# Designing a minibinder against a Campylobacterota DUF2116 Zn-ribbon protein

The starting design is a 94-residue minibinder that lays its first and fourth helices against a DUF2116 family Zn-ribbon domain-containing protein from Campylobacterota. All structures and outcomes here are computed, and none is measured.

Target sequence, possibly one domain of the protein: MSNCPYCGKKIPMNKAFCSKSCKENYFQMVAIQIPQPFLKRIFIFCTLEQREIEIENFAKRHGWEHELVKKKINDYAIKFGYEE

Starting binder sequence: SDSEEDKIAKVFIQIFQALESLQKIVNDKSNVDDVAKTILDNLDKILKENPDLKKHIDKVAKAVKDIAKIPGITGKELLKKITFEVYKIKKAAS

The two are predicted to dock like this:
Amino acid sequence: MSNCPYCGKKIPMNKAFCSKSCKENYFQMVAIQIPQPFLKRIFIFCTLEQREIEIENFAKRHGWEHELVKKKINDYAIKFGYEE
Amino acid sequence: SDSEEDKIAKVFIQIFQALESLQKIVNDKSNVDDVAKTILDNLDKILKENPDLKKHIDKVAKAVKDIAKIPGITGKELLKKITFEVYKIKKAAS
């Protein structure tokens, strides 16, 4: 068993993703680039409400899907040690 | 056995995961040649595990080498440019 790279569900070792949707979302998400200064600012200096607004505006500004941007930002927060 | 589509996807997942792991440790002081070497070493490991996907892996390796030659490029800029170029290579492979 391995874990789906997008959603984390357990999947057979011979599969790359649990679904076509996860595959599509994962490869769209890898093109999204989150600058570290932006990540630092929204987690250190924003309230939760301000952070959500900043994420929405960032996604709109770049033409990226909001839920993919949000997921990538949350994954990066864990990797870079920013607390929620 | 794995389908061709699953084999290709798994290789690109491994490549993107290696690039993301480097993102955590690469900083303003990182040497471009050291960053490029690390990526190429990861690609060599992936190639040994997936020799039938040499064509795709070689395209990524070529992109790494070409981008590393850009005058004045930093390790952070190299990672950013390589990630996007790998995305384009993966998209063309599907």
């Amino acid at each position: 068993m391995s874990n789906c790279p997008y959603c984390g569900k357990k999947i057979p070792m011979n599969k790359a993703f649990c679904s076509k949707s996860c595959k599509e979302n994962y490869f769209q998400m890898v093109a999204i680039q989150i600058p570290q200064p932006f990540l630092k600012r929204i987690f250190i200096f924003c309230t939760l409400e301000q952070r959500e607004i900043e994420i929405e505006n960032f996604a709109k500004r770049h033409g990226w899907e909001h839920e993919l941007v949000k997921k990538k930002i949350n994954d990066y927060a864990i990797k870079f040690g920013y607390e929620e | 056995s794995d389908s061709e589509e699953d084999k290709i996807a798994k290789v690109f997942i491994q490549i993107f995961q290696a690039l993301e792991s480097l993102q955590k440790i690469v900083n303003d002081k990182s040497n471009v040649d050291d960053v490029a070497k690390t990526i190429l070493d990861n690609l060599d490991k992936i190639l040994k595990e997936n020799p039938d996907l040499k064509k795709h892996i070689d395209k990524v390796a070529k992109a790494v080498k070409d981008i590393a030659k850009i005058p004045g490029i930093t390790g952070k800029e190299l990672l950013k440019k390589i990630t996007f170029e790998v995305y384009k290579i993966k998209k063309a492979a599907s």

Helix 1 spans the site. At its beginning, Asp6 and Lys10 hydrogen-bond to the target's backbone at Ala16 and Met13. In its middle, Phe12, Ile13 and Phe16 cover a hydrophobic patch formed by the target's Pro5, Phe17, Tyr26, Phe27 and Val30. Farther along, Glu20 forms a salt bridge with the target's Lys79, and Gln23 hydrogen-bonds to its Tyr76. Helix 4 rests against the target's Phe27, Ala31 and Gln33.

Each trial makes its substitutions in the binder, starting from the best design so far, and is compared with that design.

## The polar flanks of helix 1

What happens on changing glutamate 5 to leucine, where the glutamate only grazes the target's Lys23? The variant is far less likely to bind, by the model, and has no reliable placement on the target. Losing a negative charge near that lysine may matter, though so faint a contact hardly explains so large an effect.

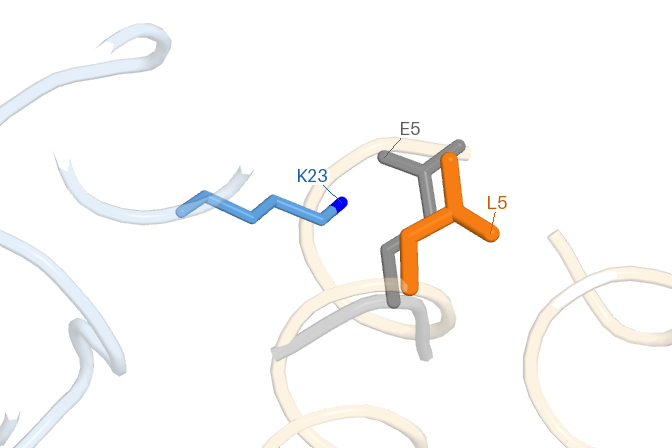
Glutamate 5 to leucine beside the target's Lys23, with the old side chain gray, the new one orange and target residues blue. These views use one predicted model apiece and draw its polar contacts as dashes; a bond that most other predictions lack is treated as absent in the text.

Gln23 hydrogen-bonds to the target's Tyr76, so what follows from changing glutamine 23 to phenylalanine? Predicted affinity falls. The ring only brushes the target's Gln33 and cannot replace the hydrogen bond, which suggests that this position needs a polar group.

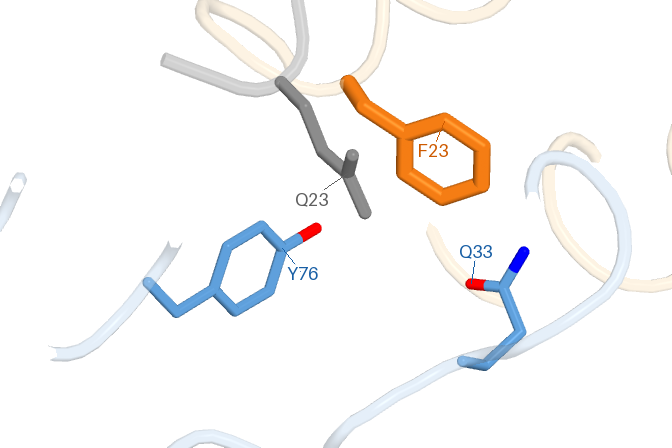
Glutamine 23 to phenylalanine, with the target's Gln33 and Tyr76.

## Helix 4 and the neighboring face of helix 1

The binder's Phe84 skims the target's Gln33, while Tyr87 lies against its Phe27 and Ala31. What comes of changing phenylalanine 84 to serine and tyrosine 87 to leucine together? The pair is predicted to be beneficial, and both are carried forward.

Ser84 makes no lasting contact, but Leu87 adds the target's Val30 to the tyrosine's partners. The binder's Glu20 now meets the target's Tyr76, while Asp2, Ala9 and the backbone of Lys80 lose contacts. Smaller side chains may let helix 4 settle better, although neither substitution can be credited alone.

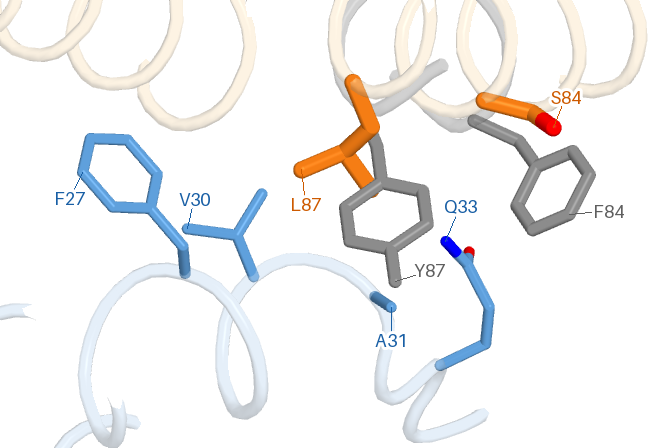
Tyrosine 87 to leucine and phenylalanine 84 to serine, with the target's Phe27, Val30, Ala31 and Gln33.

What about lysine 80 to proline, at a helix 4 position that leans on the target's Gln33? This comes out ahead in the prediction and is kept. Proline touches the same residue, so the contacts do not explain the gain. It might help by restricting the local backbone or by removing a positive charge.

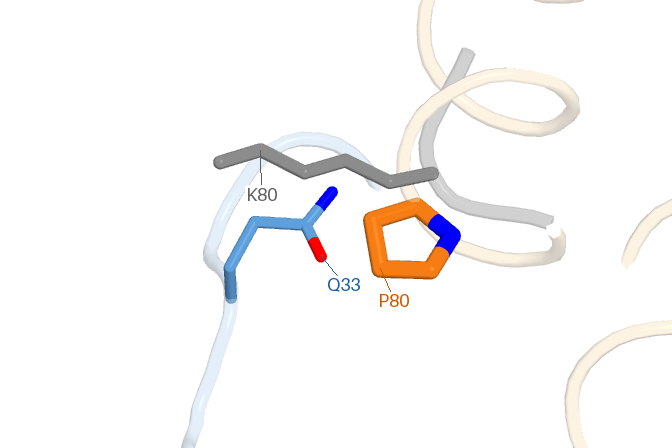
Lysine 80 to proline, with the target's Gln33.

The binder's Gln17 lightly touches the target's Pro5 and Tyr26. How does glutamine 17 to glutamate fare? It is predicted to be neutral and is not adopted. Glu17 has no persistent partner, and elsewhere the binder gains a hydrogen bond from Glu20 to the target's Tyr76 but loses one from Lys24 to the backbone of the target's Lys79. Position 17 seems peripheral.

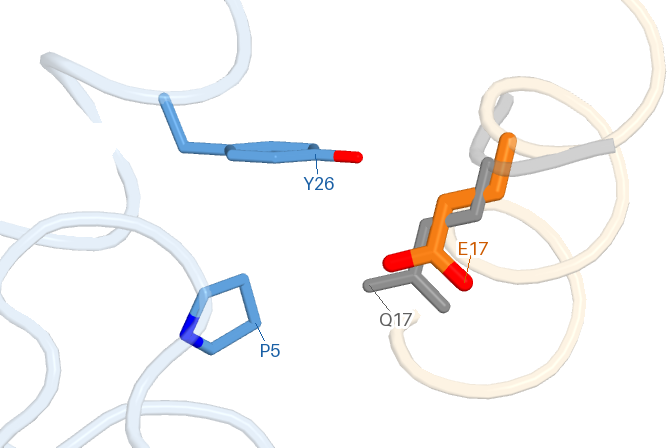
Glutamine 17 to glutamate, with the target's Pro5 and Tyr26.

What is the effect of leucine 87 to lysine, where the leucine nestles against the target's Val30 and Ala31? Predicted affinity falls sharply. Lysine keeps only Ala31, and the binder's Lys24 loses its hydrogen bond. A charged group is probably a poor match for this nonpolar surface.

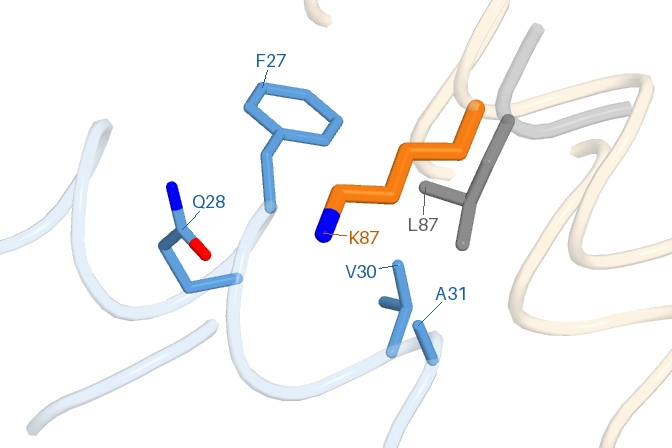
Leucine 87 to lysine, with the target's Phe27, Gln28, Val30 and Ala31.

Near Leu87 and its contacts with the target's Val30 and Ala31, the binder's Lys90 lies on the target's Phe27, close to the like charge of its Lys23. What if a trial combines leucine 87 to phenylalanine with lysine 90 to phenylalanine? The combination is expected to hurt badly.

Both rings reach the target's Phe27, but position 87 gives up Val30, and the binder's Lys24 again loses its hydrogen bond. Two rings may crowd the patch, though the blame cannot be divided between them.

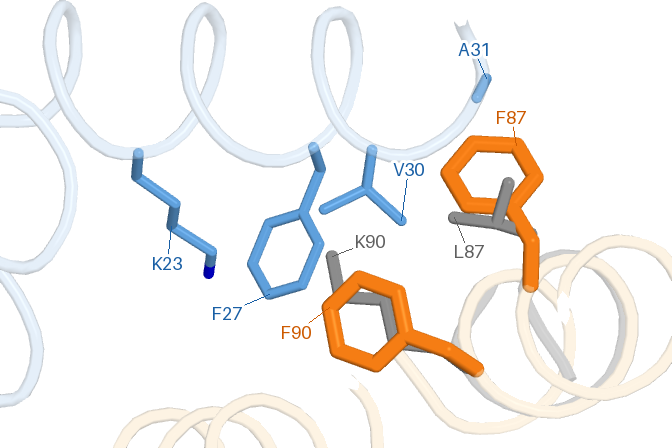
Leucine 87 to phenylalanine and lysine 90 to phenylalanine, with the target's Lys23, Phe27, Val30 and Ala31.

## Along helix 1

Asp6 packs against the target's Lys15, forms a salt bridge with it and hydrogen-bonds to the backbone of its Ala16. What does aspartate 6 to asparagine do? The variant comes out behind in the prediction. Asparagine trades those interactions for a hydrogen bond to the backbone of the target's Asn14. Since the two side chains are so similar in shape, the carboxylate is probably what matters.

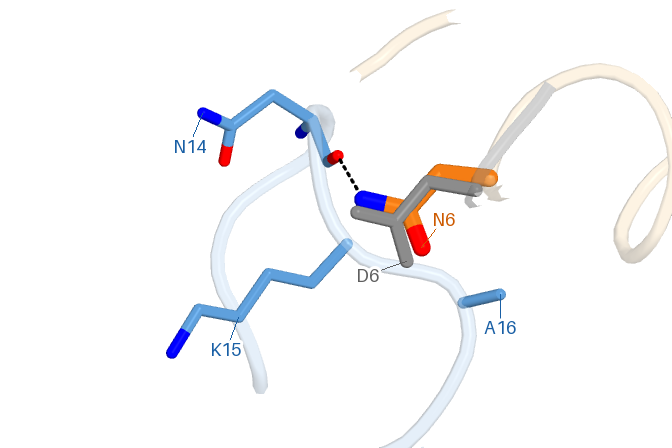
Aspartate 6 to asparagine, with the target's Asn14, Lys15 and Ala16.

Suppose aspartate 6 to tyrosine accompanies isoleucine 13 to phenylalanine. With Asp6 holding the target's Lys15 and Ala16, and Ile13 fitting against its Pro5, Phe17 and Tyr26, what results? Binding becomes much less likely, by the model, which finds no convincing arrangement of the complex. The lost carboxylate, the added bulk or both could be responsible.

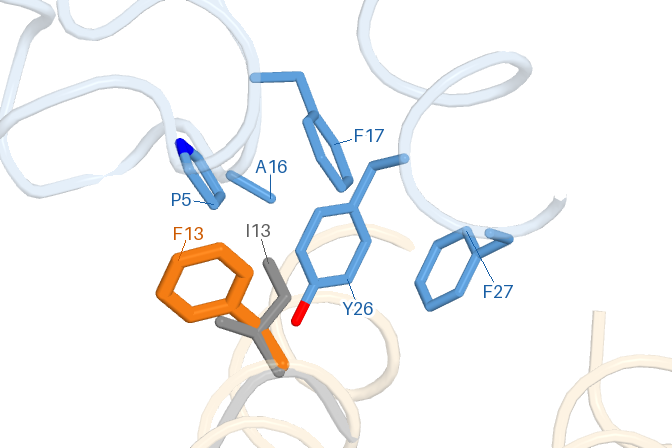
Isoleucine 13 to phenylalanine, overlaid on the earlier design's pose, with the target's Pro5, Ala16, Phe17, Tyr26 and Phe27.

The binder's Gln23 now packs against the target's Tyr76 and hydrogen-bonds to it, with a further backbone hydrogen bond to the target's Gln36. How does glutamine 23 to glutamate compare? Predicted affinity rises, and the substitution is retained.

Glutamate preserves all these contacts. The binder's Pro80 gains a backbone hydrogen bond to the target's Gln33, while Asp6 loses its salt bridge and Lys24 its hydrogen bond. Unlike phenylalanine, glutamate still accepts hydrogen bonds, and its charge may suit the target's nearby Lys79.

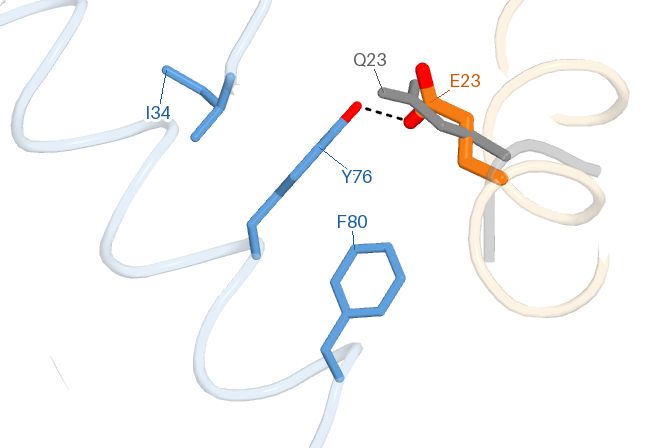
Glutamine 23 to glutamate, with the target's Ile34, Tyr76 and Phe80.

What of isoleucine 13 to leucine together with lysine 90 to glutamate, when Ile13 touches the target's Pro5, Phe17 and Tyr26, and Lys90 its Phe27? The pair is predicted to be deleterious. Glu90 stays on Phe27, but Leu13 lets go of Phe17, and the binder's Asp6 and Pro80 lose hydrogen bonds involving the backbone. Leucine's different branching may fit less well, although the charge reversal could also contribute.

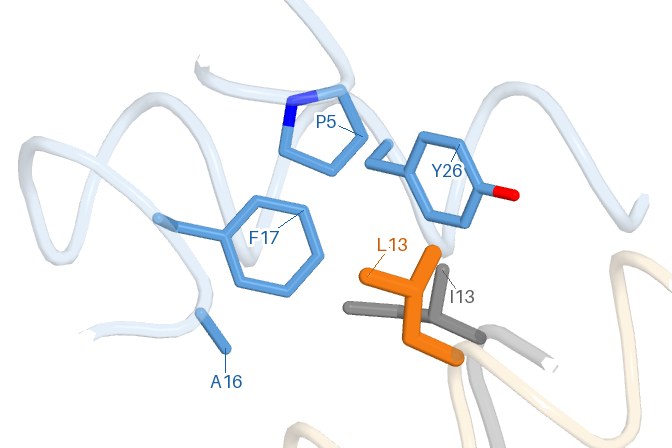
Isoleucine 13 to leucine, with the target's Pro5, Ala16, Phe17 and Tyr26.

The binder's Phe16 covers the target's Phe27 and Val30. Where does phenylalanine 16 to valine lead? It is expected to help, and joins the best design so far.

Valine touches only Val30, but the binder's Phe12 takes up packing against the target's Phe27. Lys24 now both packs against the target's Lys79 and hydrogen-bonds to its backbone, while Glu23 stops packing against the target's Tyr76. The smaller residue may allow the helix as a whole to sit better.

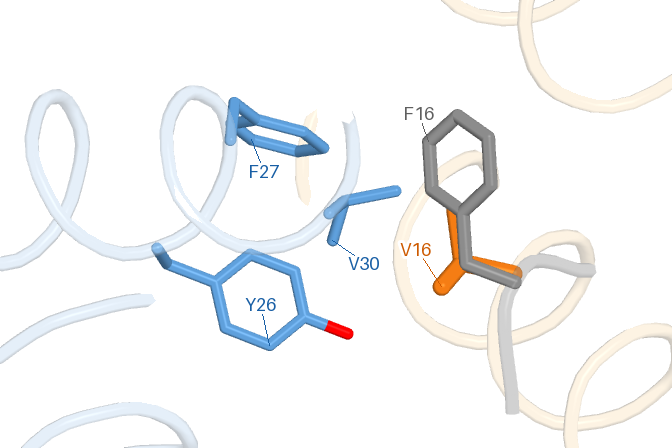
Phenylalanine 16 to valine, with the target's Tyr26, Phe27 and Val30.

## The hydrophobic patch and its charged borders

With the binder's Leu87 resting on the target's Phe27, Val30 and Ala31, what does leucine 87 to isoleucine bring? Predicted affinity is about unchanged, so leucine stays. Isoleucine reaches the same residues, suggesting that a medium-sized aliphatic side chain matters more here than its exact branching.

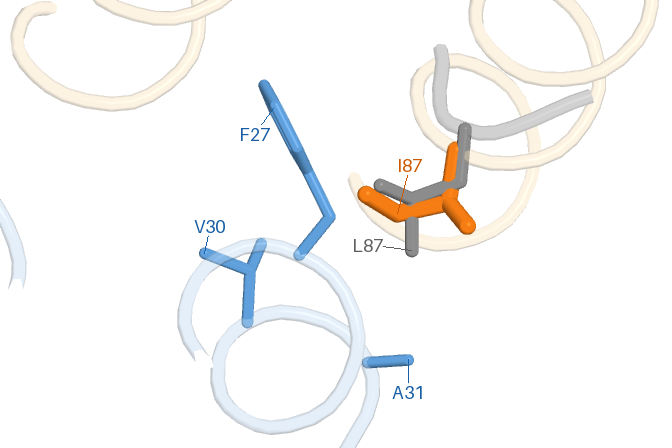
Leucine 87 to isoleucine, with the target's Phe27, Val30 and Ala31.

Glu20 is now linked to the target's Lys79 by a backbone hydrogen bond. How does the design respond to glutamate 20 to lysine? It is less likely to bind, by the model. The hydrogen bond survives, so direct contacts do not account for the decline. Repulsion between the new lysine and the target's Lys79 is a plausible cause.

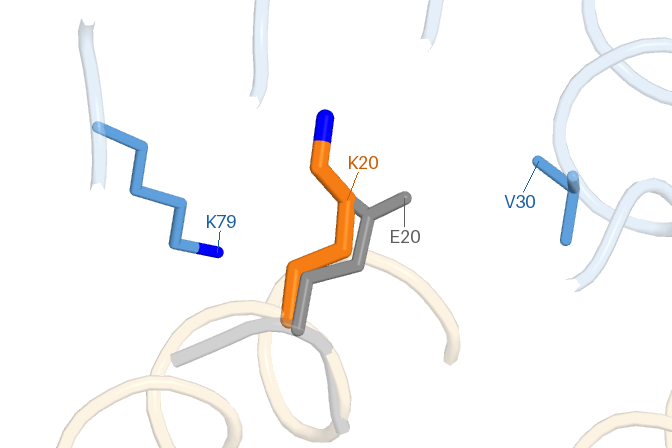
Glutamate 20 to lysine, with the target's Val30 and Lys79.

The binder's Lys24 lies against the target's Lys79 and Phe80 and hydrogen-bonds to the backbone of Lys79, while Pro80 just reaches the target's Gln33. What follows from lysine 24 to glutamate plus proline 80 to asparagine? The variant comes out far behind in the prediction.

Asn80 packs against Gln33. Glu24 forms a salt bridge with Lys79 but gives up the hydrogen bond and Phe80, and the binder's Glu23 loses the salt bridge it had with Lys79. The new ion pair may merely displace an existing one, and removing the proline may carry its own cost.

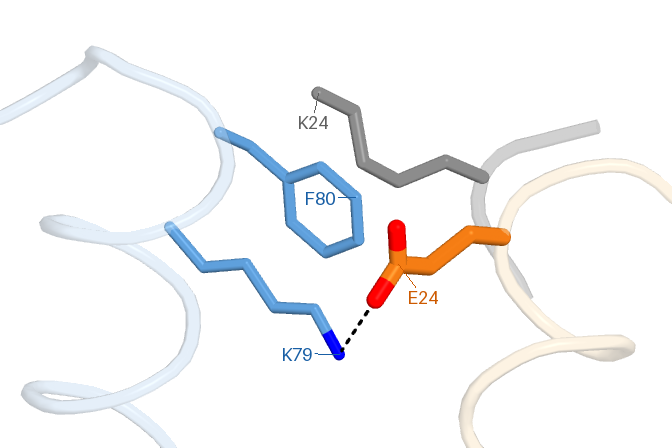
Lysine 24 to glutamate, with the target's Lys79 and Phe80.

In the best design so far, Glu5 forms a salt bridge with the target's Lys23. What happens with glutamate 5 to tyrosine? Predicted affinity drops steeply, and the model cannot place the binder with confidence. Leucine had the same effect, pointing to a need for negative charge here.

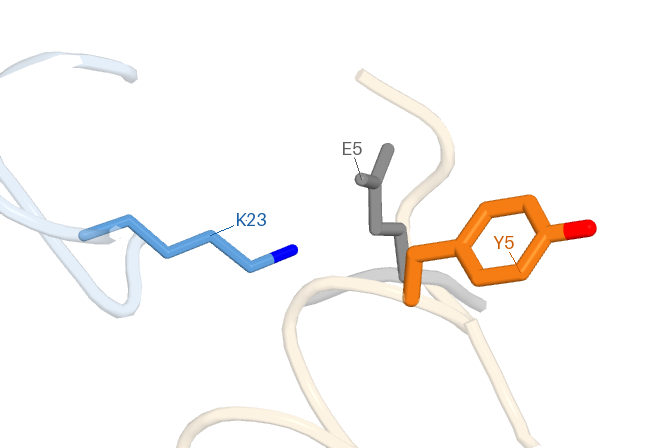
Glutamate 5 to tyrosine, overlaid on the earlier design's pose, with the target's Lys23.

Ile13 still sits on the target's Pro5, Phe17 and Tyr26, and the binder's Ser21 grazes the target's Lys79. How does isoleucine 13 to leucine fare alongside serine 21 to asparagine? The pair is predicted to be strongly deleterious.

Leu13 keeps its partners this time, and Asn21 has no regular contact. The binder's Asp6 and Lys10 lose their hydrogen bonds to the target's backbone, and Lys24 stops packing against the target's Lys79. Both Leu13 variants lose the Asp6 bond, hinting that leucine shifts the helix, but neither tests it alone.

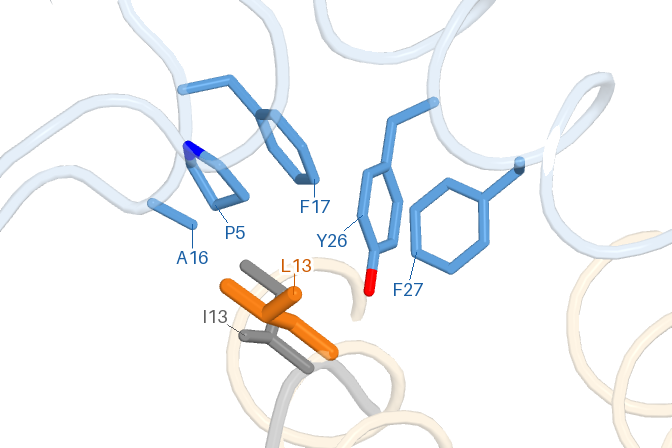
Isoleucine 13 to leucine, with the target's Pro5, Ala16, Phe17, Tyr26 and Phe27.

What if serine 1 to valine, at a residue that brushes the target's Asn14, is paired with glutamate 20 to lysine, at the backbone link to the target's Lys79? The result is much less likely to bind, by the model.

Val1 brushes Asn14 as serine did, while Lys20 loses steady contact. The binder's Glu23 parts from the target's Tyr76 and Lys79, and Lys24 loses its hydrogen bond. Charge repulsion may again be involved, but the decline exceeds that predicted for Lys20 alone, so valine may contribute too.

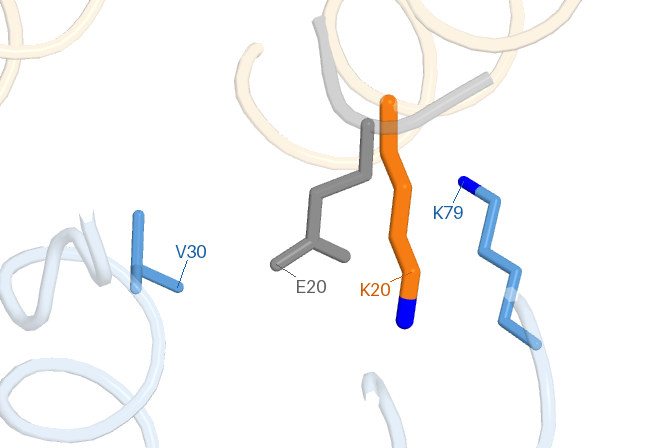
Glutamate 20 to lysine, with the target's Val30 and Lys79.

The binder's Asp2 rests against the target's Asn14, and Glu20 has its backbone link to the target's Lys79. What is the effect of aspartate 2 to serine with glutamate 20 to tryptophan? These substitutions are expected to hurt.

Ser2 loses its hold, whereas Trp20 keeps the link and spreads over the target's Asp75, Tyr76 and Lys79. However, the binder's Ile13 leaves the target's Tyr26, and Glu23 loses its salt bridge. The extra packing may not repay these losses and the removal of two negative charges, though the substitutions cannot be judged separately.

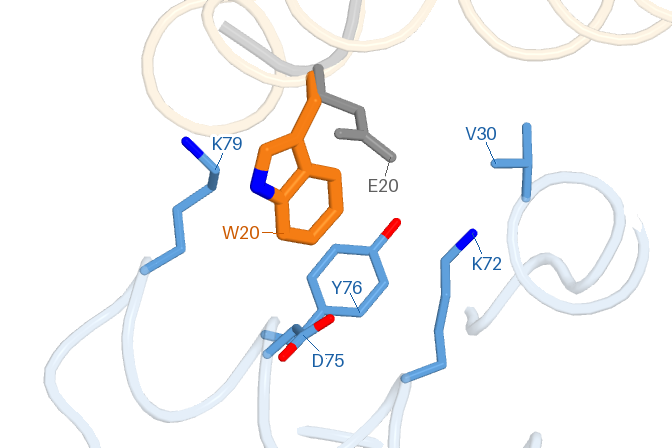
Glutamate 20 to tryptophan, with the target's Val30, Lys72, Asp75, Tyr76 and Lys79.

## What this target wants from a binder

The overall best design carries phenylalanine 16 to valine, glutamine 23 to glutamate, lysine 80 to proline, phenylalanine 84 to serine and tyrosine 87 to leucine. It comes out far ahead of the starting design in the prediction, with a confidently modelled interface.

Final binder sequence: SDSEEDKIAKVFIQIVQALESLEKIVNDKSNVDDVAKTILDNLDKILKENPDLKKHIDKVAKAVKDIAKIPGITGKELLPKITSEVLKIKKAAS

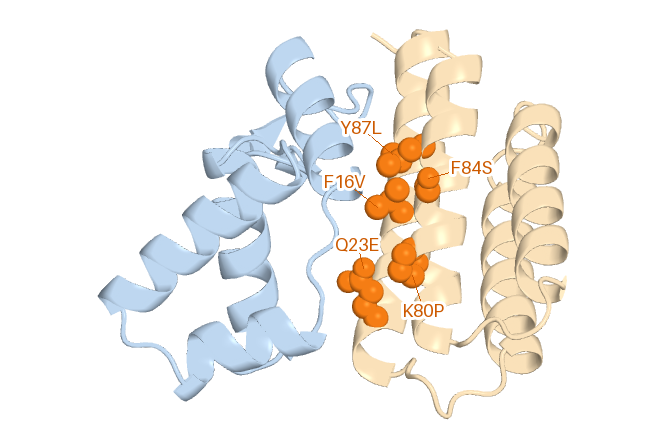
The whole final complex, with the target pale blue, the binder pale orange and side chains that differ from the start as orange spheres.

At the center, the predictions favor modestly sized hydrophobic residues: valine at binder position 16 against the target's Val30, and leucine or isoleucine at 87 against its Phe27, Val30 and Ala31. The binder's Phe12 and Lys90 also cover Phe27. Isoleucine remains the preferred choice at 13, against the target's Pro5, Phe17 and Tyr26, although its replacements were only tested in pairs. On helix 4, proline is favored at 80, and serine at 84 is supported only together with Leu87.

At the borders, the predictions favor acids facing the target's lysines: Glu5 by Lys23, Asp6 by Lys15, and Glu20 and Glu23 by Lys79, with Glu23 also bonding to the target's Tyr76. The binder's Asp6, Lys10 and Lys24 supply hydrogen bonds to the target's backbone.

The predictions argue against removing those acids, placing lysine at 20 or 87, or adding large rings in search of more contact. A new salt bridge or broader packing is not expected to help if it comes at the expense of the interactions already in place.